Client: The target is the molybdopterin synthase sulfur carrier subunit from Actinomycetes: MKTVQTTETAVVTLTVRYFAAAKAAAGTAEEQLEVPAGATIDEALAAARSRHDTEFARVLERCSFLLDEVAVRDKSQVVHEGATLDVLPPFAGG

The starting nanobody, numbered sequentially along its chain, is: QVQLVESGGGLVQAGGSLRLSCAASGITFSGNALAWYRQDPGKQRALVARIFDDGETDYDDSVKGRFTISRDNAKNTVHLQMNSLKPEDTAVYYCNAFDPRRPYQYWGQGTQVTVSS

Structure prediction before any mutation:
Amino acid sequence: MKTVQTTETAVVTLTVRYFAAAKAAAGTAEEQLEVPAGATIDEALAAARSRHDTEFARVLERCSFLLDEVAVRDKSQVVHEGATLDVLPPFAGG
Amino acid sequence: QVQLVESGGGLVQAGGSLRLSCAASGITFSGNALAWYRQDPGKQRALVARIFDDGETDYDDSVKGRFTISRDNAKNTVHLQMNSLKPEDTAVYYCNAFDPRRPYQYWGQGTQVTVSS
């Protein structure tokens, strides 16, 4: 039986930077996200989607990502405290 | 067998200008996001400027108004015009091409920029 009263999981803070069509869809050039320690890039993207509308989600589905300037090929990769996640659509203004 | 080759770095006095160039072989820059990054010893590479295929650009705040990124897809080149240089601009500068469709990125070997006071 899982105990509901565990101390809350530590959080990490990452910066998400939006470019081109992703910036237009997000309405901002960047934002800070807090996610549980151990969260994956996929989970961080889900957190970003929950803060935005359906158009953002649609644009995000076509985007590629850099984590700390390294191309993301595996979104199950864990994000670390202070990471920067860049969101790049396939074509700017696209 | 992809190769990105930077040129145009060197030693310049503060207030001076340099123009960095990067030429690619083995890939076509068209469709890629192109960028210049800088690296200080012991640190991760940091974005200086990026230019998308449609010409949209983004700059680090510290270089806005002083640096201009441009691209020429026909010549398969990307450039960084660096004006009003400061000693703080001293770093190794790397050319980067990111193909969002794969996704995949390519790096040059870097060119040293040194700005003396």

Consultant: All the structures and binding effects here come from computation, not measurement.

Client: The first design pairs D54G in CDR2 with R102E in CDR3, where neither original residue keeps a steady hold on the target. Is it a better, worse or equivalent predicted binder?

Consultant: Equivalent. Neither replacement settles against the target, although the binder's Phe98 gains contact with target Ala71. These charges probably lie too far from a partner to matter much. The starting design remains the incumbent.

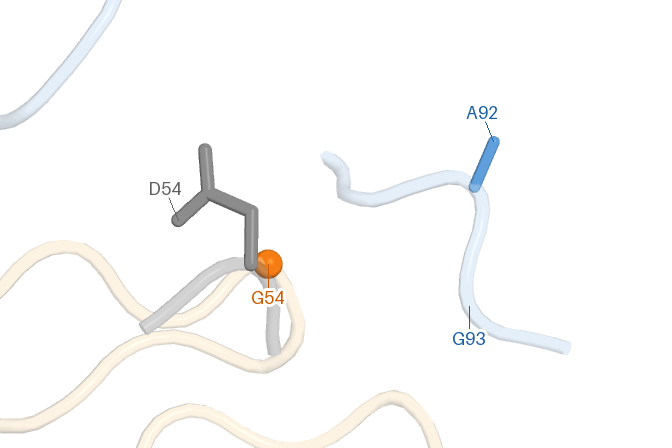
D54G near target Ala92 and Gly93, with the old side chain gray, the new one orange and target residues blue. Dashes in these pictures mark polar contacts in a single prediction; a bond that most other predictions lack is treated as absent in the text.

Client: Arg50 in CDR2 rests against the target's Leu88. Is predicted binding up, down or flat after R50F?

Consultant: Down sharply, with no reliable placement of the binder. A ring might seem a natural partner for leucine, but the target also has the acidic Asp86 nearby, which may favor a long, positively charged side chain.

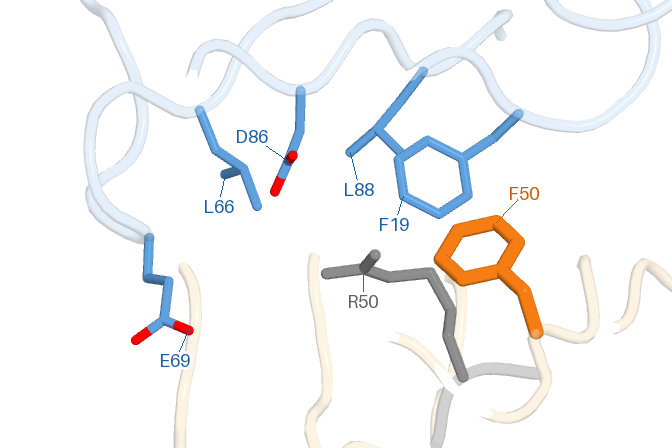
R50F with target Phe19, Leu66, Glu69, Asp86 and Leu88.

Client: Characterise the predicted outcome of R50K with P100R. Arg50 meets target Leu88, while Pro100 in CDR3 touches target Pro90 and hydrogen-bonds through its backbone to target Ser64.

Consultant: Greatly impaired binding, again without a dependable pose. Lysine keeps the charge but lacks arginine's flat, branched tip, and losing proline may loosen CDR3. Either substitution could be responsible.

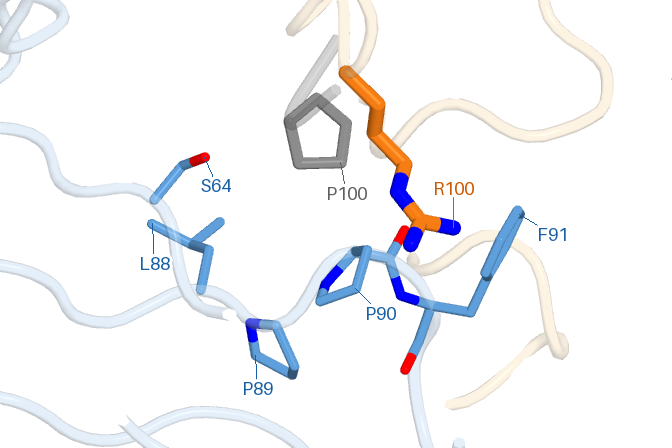
P100R, laid onto the earlier design's pose, with target Ser64, Leu88, Pro90 and Phe91.

Client: Gln105 in CDR3 hydrogen-bonds to the backbone of target Glu69. What does Q105I do to predicted affinity?

Consultant: Reduces it greatly, leaving the binder's position uncertain. Isoleucine's side chain cannot form hydrogen bonds, so the substitution probably removes a polar anchor on this target loop.

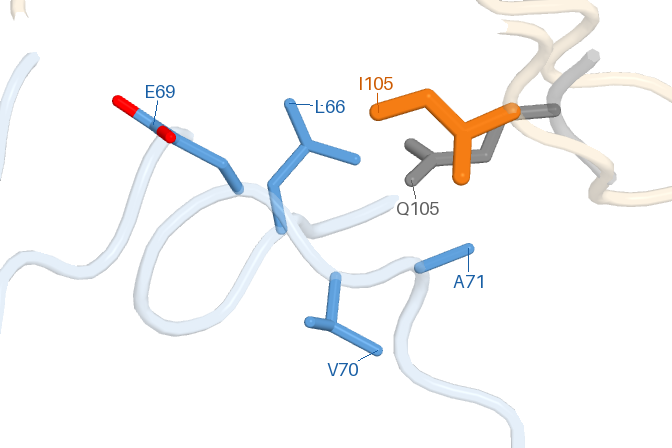
Q105I with target Leu66, Glu69, Val70 and Ala71.

Client: Evaluate F52M with P103L. Phe52 in CDR2 lies against target Phe19, Ala20 and Leu88, and the backbone of Pro103 in CDR3 hydrogen-bonds to target Arg73. Better, worse or equivalent?

Consultant: A far better predicted binder, and the new incumbent. Met52 keeps the ring's partners and adds target Phe91. Leu103 retains the backbone bond and also nestles against Arg73. Elsewhere, the binder's Asp53 reaches Phe91 and its Phe98 reaches target Ala71. Flexible methionine may fit the hydrophobic patch more closely, and leucine may cover arginine's aliphatic stem, but their contributions cannot be separated.

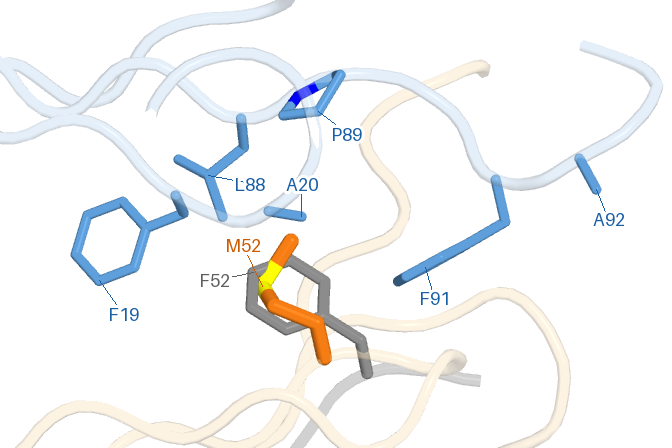
F52M with target Phe19, Ala20, Leu88 and Phe91.

Client: In that incumbent, Glu56 of CDR2 only grazes target Ala20 and Lys23. Up, down or flat after E56D?

Consultant: Predicted binding is up, and this becomes the incumbent. Asp56 sits against Ala20, hydrogen-bonds to its backbone and forms a salt bridge with Lys23 on a target helix. The backbone of the binder's Thr57 also bonds to Lys23. The shorter side chain seems to put the same charge in a more useful place.

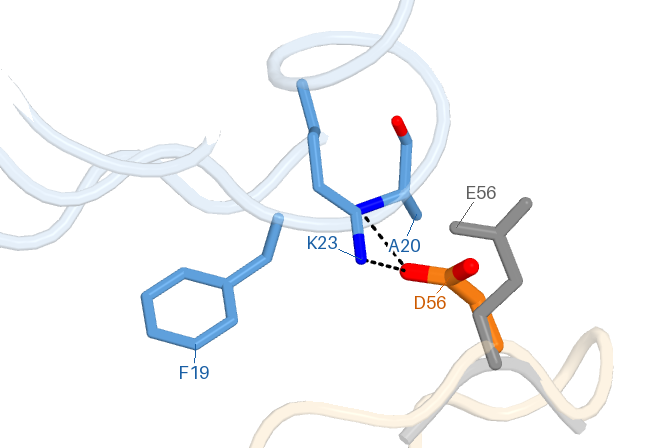
E56D with target Phe19, Ala20 and Lys23.

Client: Gly31 in CDR1 brushes target Phe91. How would you characterise binding after G31Y?

Consultant: Impaired, by prediction, so the incumbent stays. Tyr31 touches target Gly93, and the binder's Arg101 now meets target Gly94 and hydrogen-bonds to its backbone. Those gains do not explain the decline. Holding a flexible, glycine-rich tail may offer little, or CDR1 may need glycine's freedom.

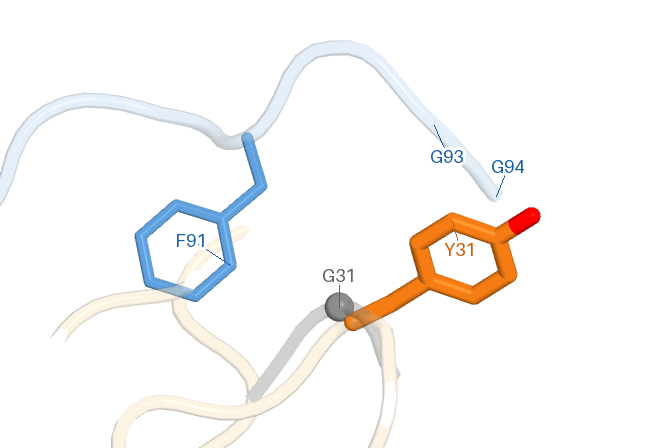
G31Y with target Phe91, Gly93 and Gly94.

Client: Met52 touches target Phe19, Ala20, Leu88 and Phe91, while the binder's Asp54 just skims Ala20. What do M52V and D54G together do to predicted affinity?

Consultant: Reduce it greatly. Val52 keeps only Ala20, and Gly54 makes glancing contact with target Ala92 and Gly93. The binder's Asp53 and Pro100 lose Phe91, and its Phe98 loses target Ala71. Valine is probably too short to span the patch, though this design cannot exclude a cost from the glycine.

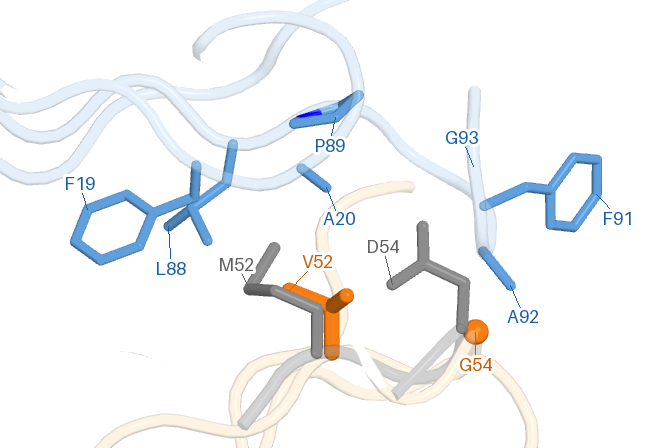
M52V and D54G with target Phe19, Ala20, Leu88, Phe91, Ala92 and Gly93.

Client: Phe98 in CDR3 covers target Ser64, Leu66, Ala71 and Leu88. Is F98Y a better, worse or equivalent binder?

Consultant: Equivalent in the predictions, so Phe98 stays. Tyrosine keeps those contacts and hydrogen-bonds to Ser64, while the binder's Gln105 gains a bond to the Ala71 backbone. However, the binder's Pro100 loses its own bond to Ser64, so gains and losses may cancel.

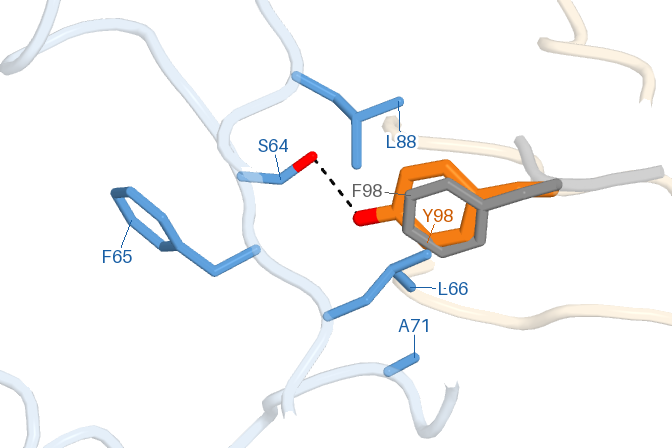
F98Y with target Ser64, Leu66, Ala71 and Leu88.

Client: Back to Met52, which spans target Phe19, Ala20, Leu88 and Phe91. Is predicted binding up, down or flat with M52L alone?

Consultant: Far down. Leu52 holds only Ala20, and the binder's Thr57 loses its bond to target Lys23. New contacts from binder Tyr104 to target Arg73, and binder Gln105 to the target's Ala71 backbone, do not compensate. Leucine, like valine, is branched and reaches less far than methionine or phenylalanine, so reach and shape seem to matter beyond hydrophobicity.

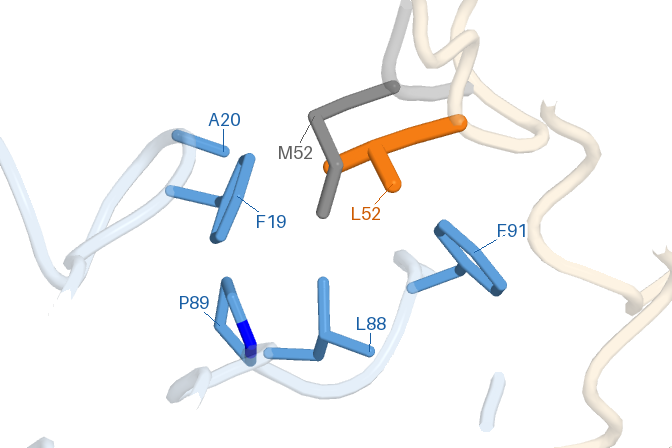
M52L with target Phe19, Ala20, Leu88 and Phe91.

Client: Leu103 leans on target Arg73 and bonds to it through the backbone. Characterise the predicted outcome of L103F.

Consultant: Severely impaired binding. Phe103 keeps the backbone bond, but rests against target Ser64 instead of Arg73. Across the interface, the binder's framework Leu47 loses target Phe19. The bulky ring may shift how the whole nanobody sits.

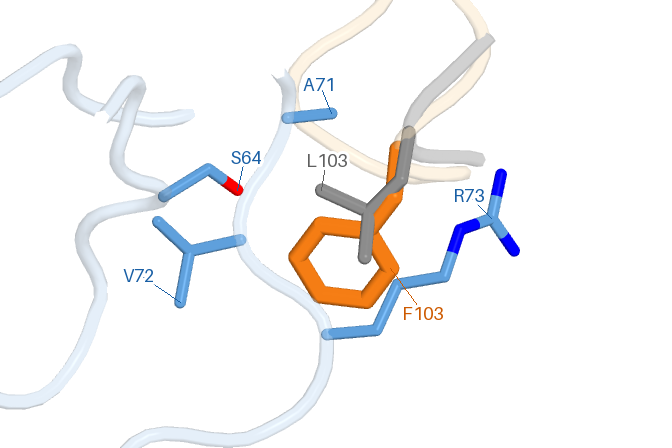
L103F with target Ser64, Ala71, Val72 and Arg73.

Client: Ala33 in CDR1 lightly touches target Leu88 and Phe91, and Leu103 holds target Arg73. What happens to predicted affinity with A33I plus L103V?

Consultant: It falls steeply, and no trustworthy pose emerges. Isoleucine could crowd a space that suits alanine, while valine could be too short to lie along Arg73. Neither is tried alone, so the cause stays open.

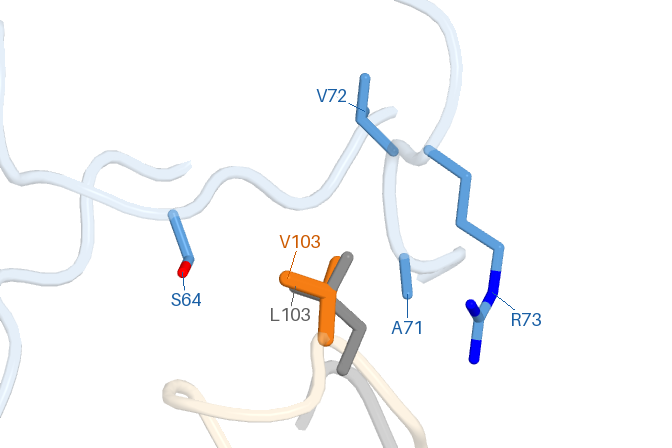
L103V with target Ser64, Ala71, Val72 and Arg73.

Client: Evaluate T57K in CDR2, where the backbone of Thr57 hydrogen-bonds to target Lys23. Better, worse or equivalent?

Consultant: An equivalent predicted binder, so the incumbent is kept. Lys57 has only faint contact with Lys23, and the binder's Met52 and Pro100 slip off target Phe91. The backbone bond and those Phe91 contacts appear to be dispensable.

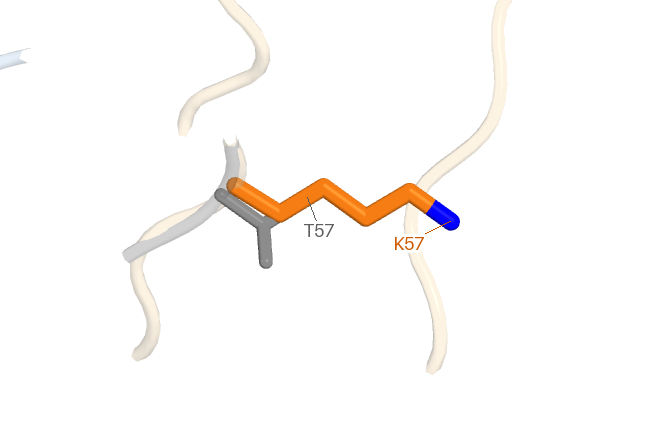
T57K, with no target residue close enough to be drawn.

Client: Tyr104 in CDR3 only just reaches target Arg73. Is predicted binding up, down or flat after Y104E?

Consultant: Flat, and Tyr104 stays. Glu104 forms no lasting contact with the target. An opposite charge in the neighborhood does not ensure a salt bridge, and this position is probably too peripheral to contribute much.

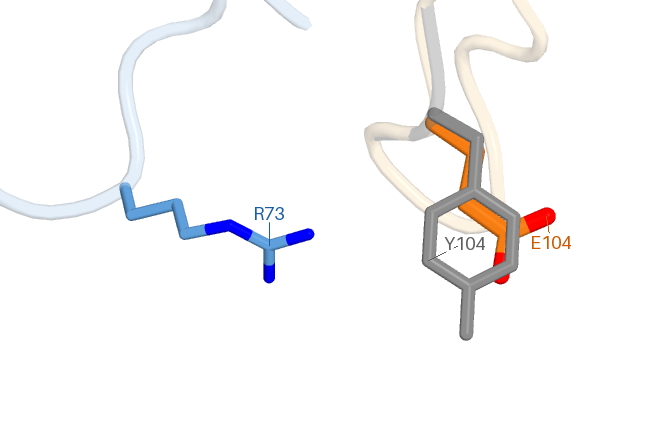
Y104E with target Arg73.

Client: Characterise binding after F98M, which replaces the ring lying over target Ser64, Leu66, Ala71 and Leu88.

Consultant: Predicted binding is greatly impaired. Met98 keeps Leu66 and Ala71 but loses Ser64 and Leu88, although the binder's Arg101 picks up target Pro90. Since tyrosine is tolerated here, this face of the target's strands seems to need a broad aromatic ring.

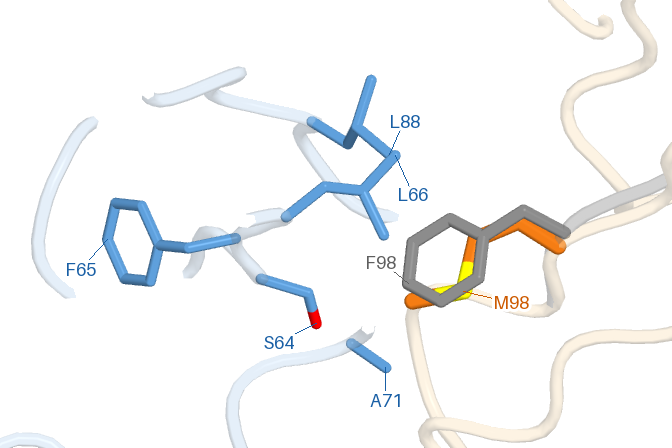
F98M with target Ser64, Leu66, Ala71 and Leu88.

Client: Asp53 in CDR2 sits against target Phe91. What does D53L do to predicted affinity?

Consultant: Raises it, making this the incumbent. Leu53 settles against target Pro90 and Ala92, and the binder's Asp54 also meets Ala92, while its Met52 and Pro100 give up Phe91. This nonpolar stretch of the target's tail probably suits leucine better than a carboxylate with no charged partner.

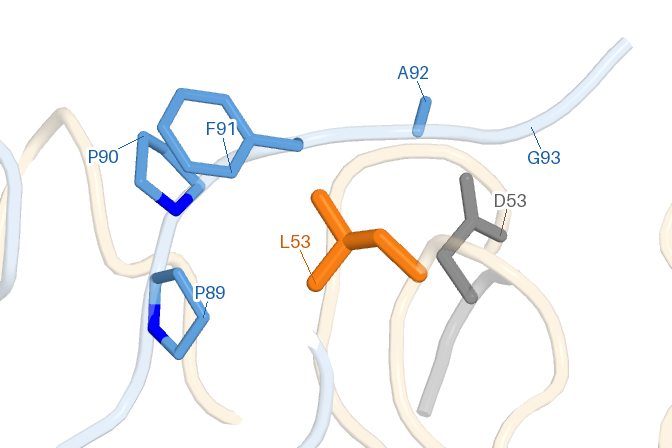
D53L with target Pro90, Phe91 and Ala92.

Client: Asp56 contacts target Ala20 and forms a salt bridge with target Lys23. Evaluate D56N: a better, worse or equivalent predicted binder?

Consultant: Far worse. Asn56 still touches Ala20, but a hydrogen bond to Lys23 replaces the salt bridge, and the binder's Leu53 shifts from target Pro90 to Phe91. Asparagine is almost the same size as aspartate, which points to the lost charge. Given glutamate's weaker showing, this position seems to need both negative charge and short length.

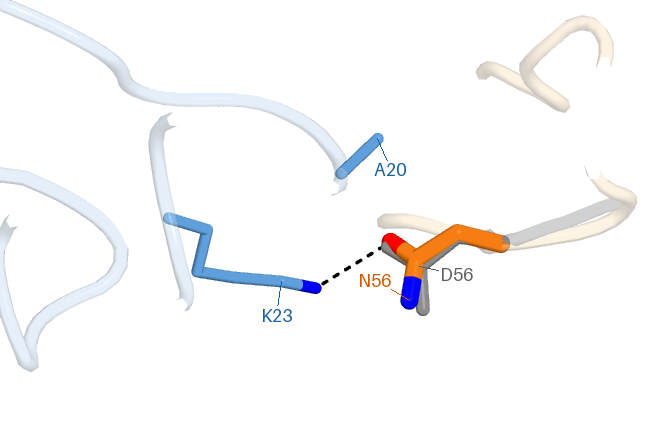
D56N with target Ala20 and Lys23.

Client: Which design is best overall?

Consultant: The one carrying F52M, D53L, E56D and P103L. It is predicted to bind far better than the start, with a confidently modelled interface.

Its sequence is: QVQLVESGGGLVQAGGSLRLSCAASGITFSGNALAWYRQDPGKQRALVARIMLDGDTDYDDSVKGRFTISRDNAKNTVHLQMNSLKPEDTAVYYCNAFDPRRLYQYWGQGTQVTVSS

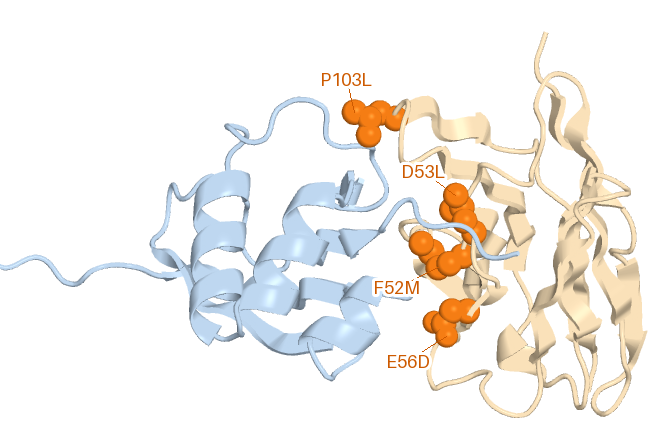
The whole final complex, with the target pale blue, the binder pale orange and side chains that differ from the start as orange spheres.

Client: What does this target want from a binder?

Consultant: The predictions favor closely fitted hydrophobic side chains with precisely placed polar anchors. In CDR2, they favor Met52 across the target's Phe19, Ala20 and Leu88, and Leu53 against its Pro90 and Ala92. In CDR3, they favor phenylalanine or tyrosine at 98 over the target's Ser64, Leu66, Ala71 and Leu88, and Leu103 along its Arg73. The binder's Pro100 also meets target Ser64 and Pro90, though its importance is never isolated.

For anchors, they favor the binder's Asp56 paired with target Lys23, its Gln105 bonded to the target's Glu69 backbone, and its Arg50, which bridges to target Asp86 in the final model. The binder's Asp58 joins in at Lys23, while framework Tyr37 bonds to Glu69 and Leu47 touches target Arg17 and Phe19.

On the binder, the predictions argue against shorter, branched side chains at 52, phenylalanine at 50 or 103, tyrosine at 31, and losing the ring at 98, the charge at 56 or the hydrogen bond at 105. The substitutions tried at 57 and 104, and the pair at 54 and 102, make little predicted difference.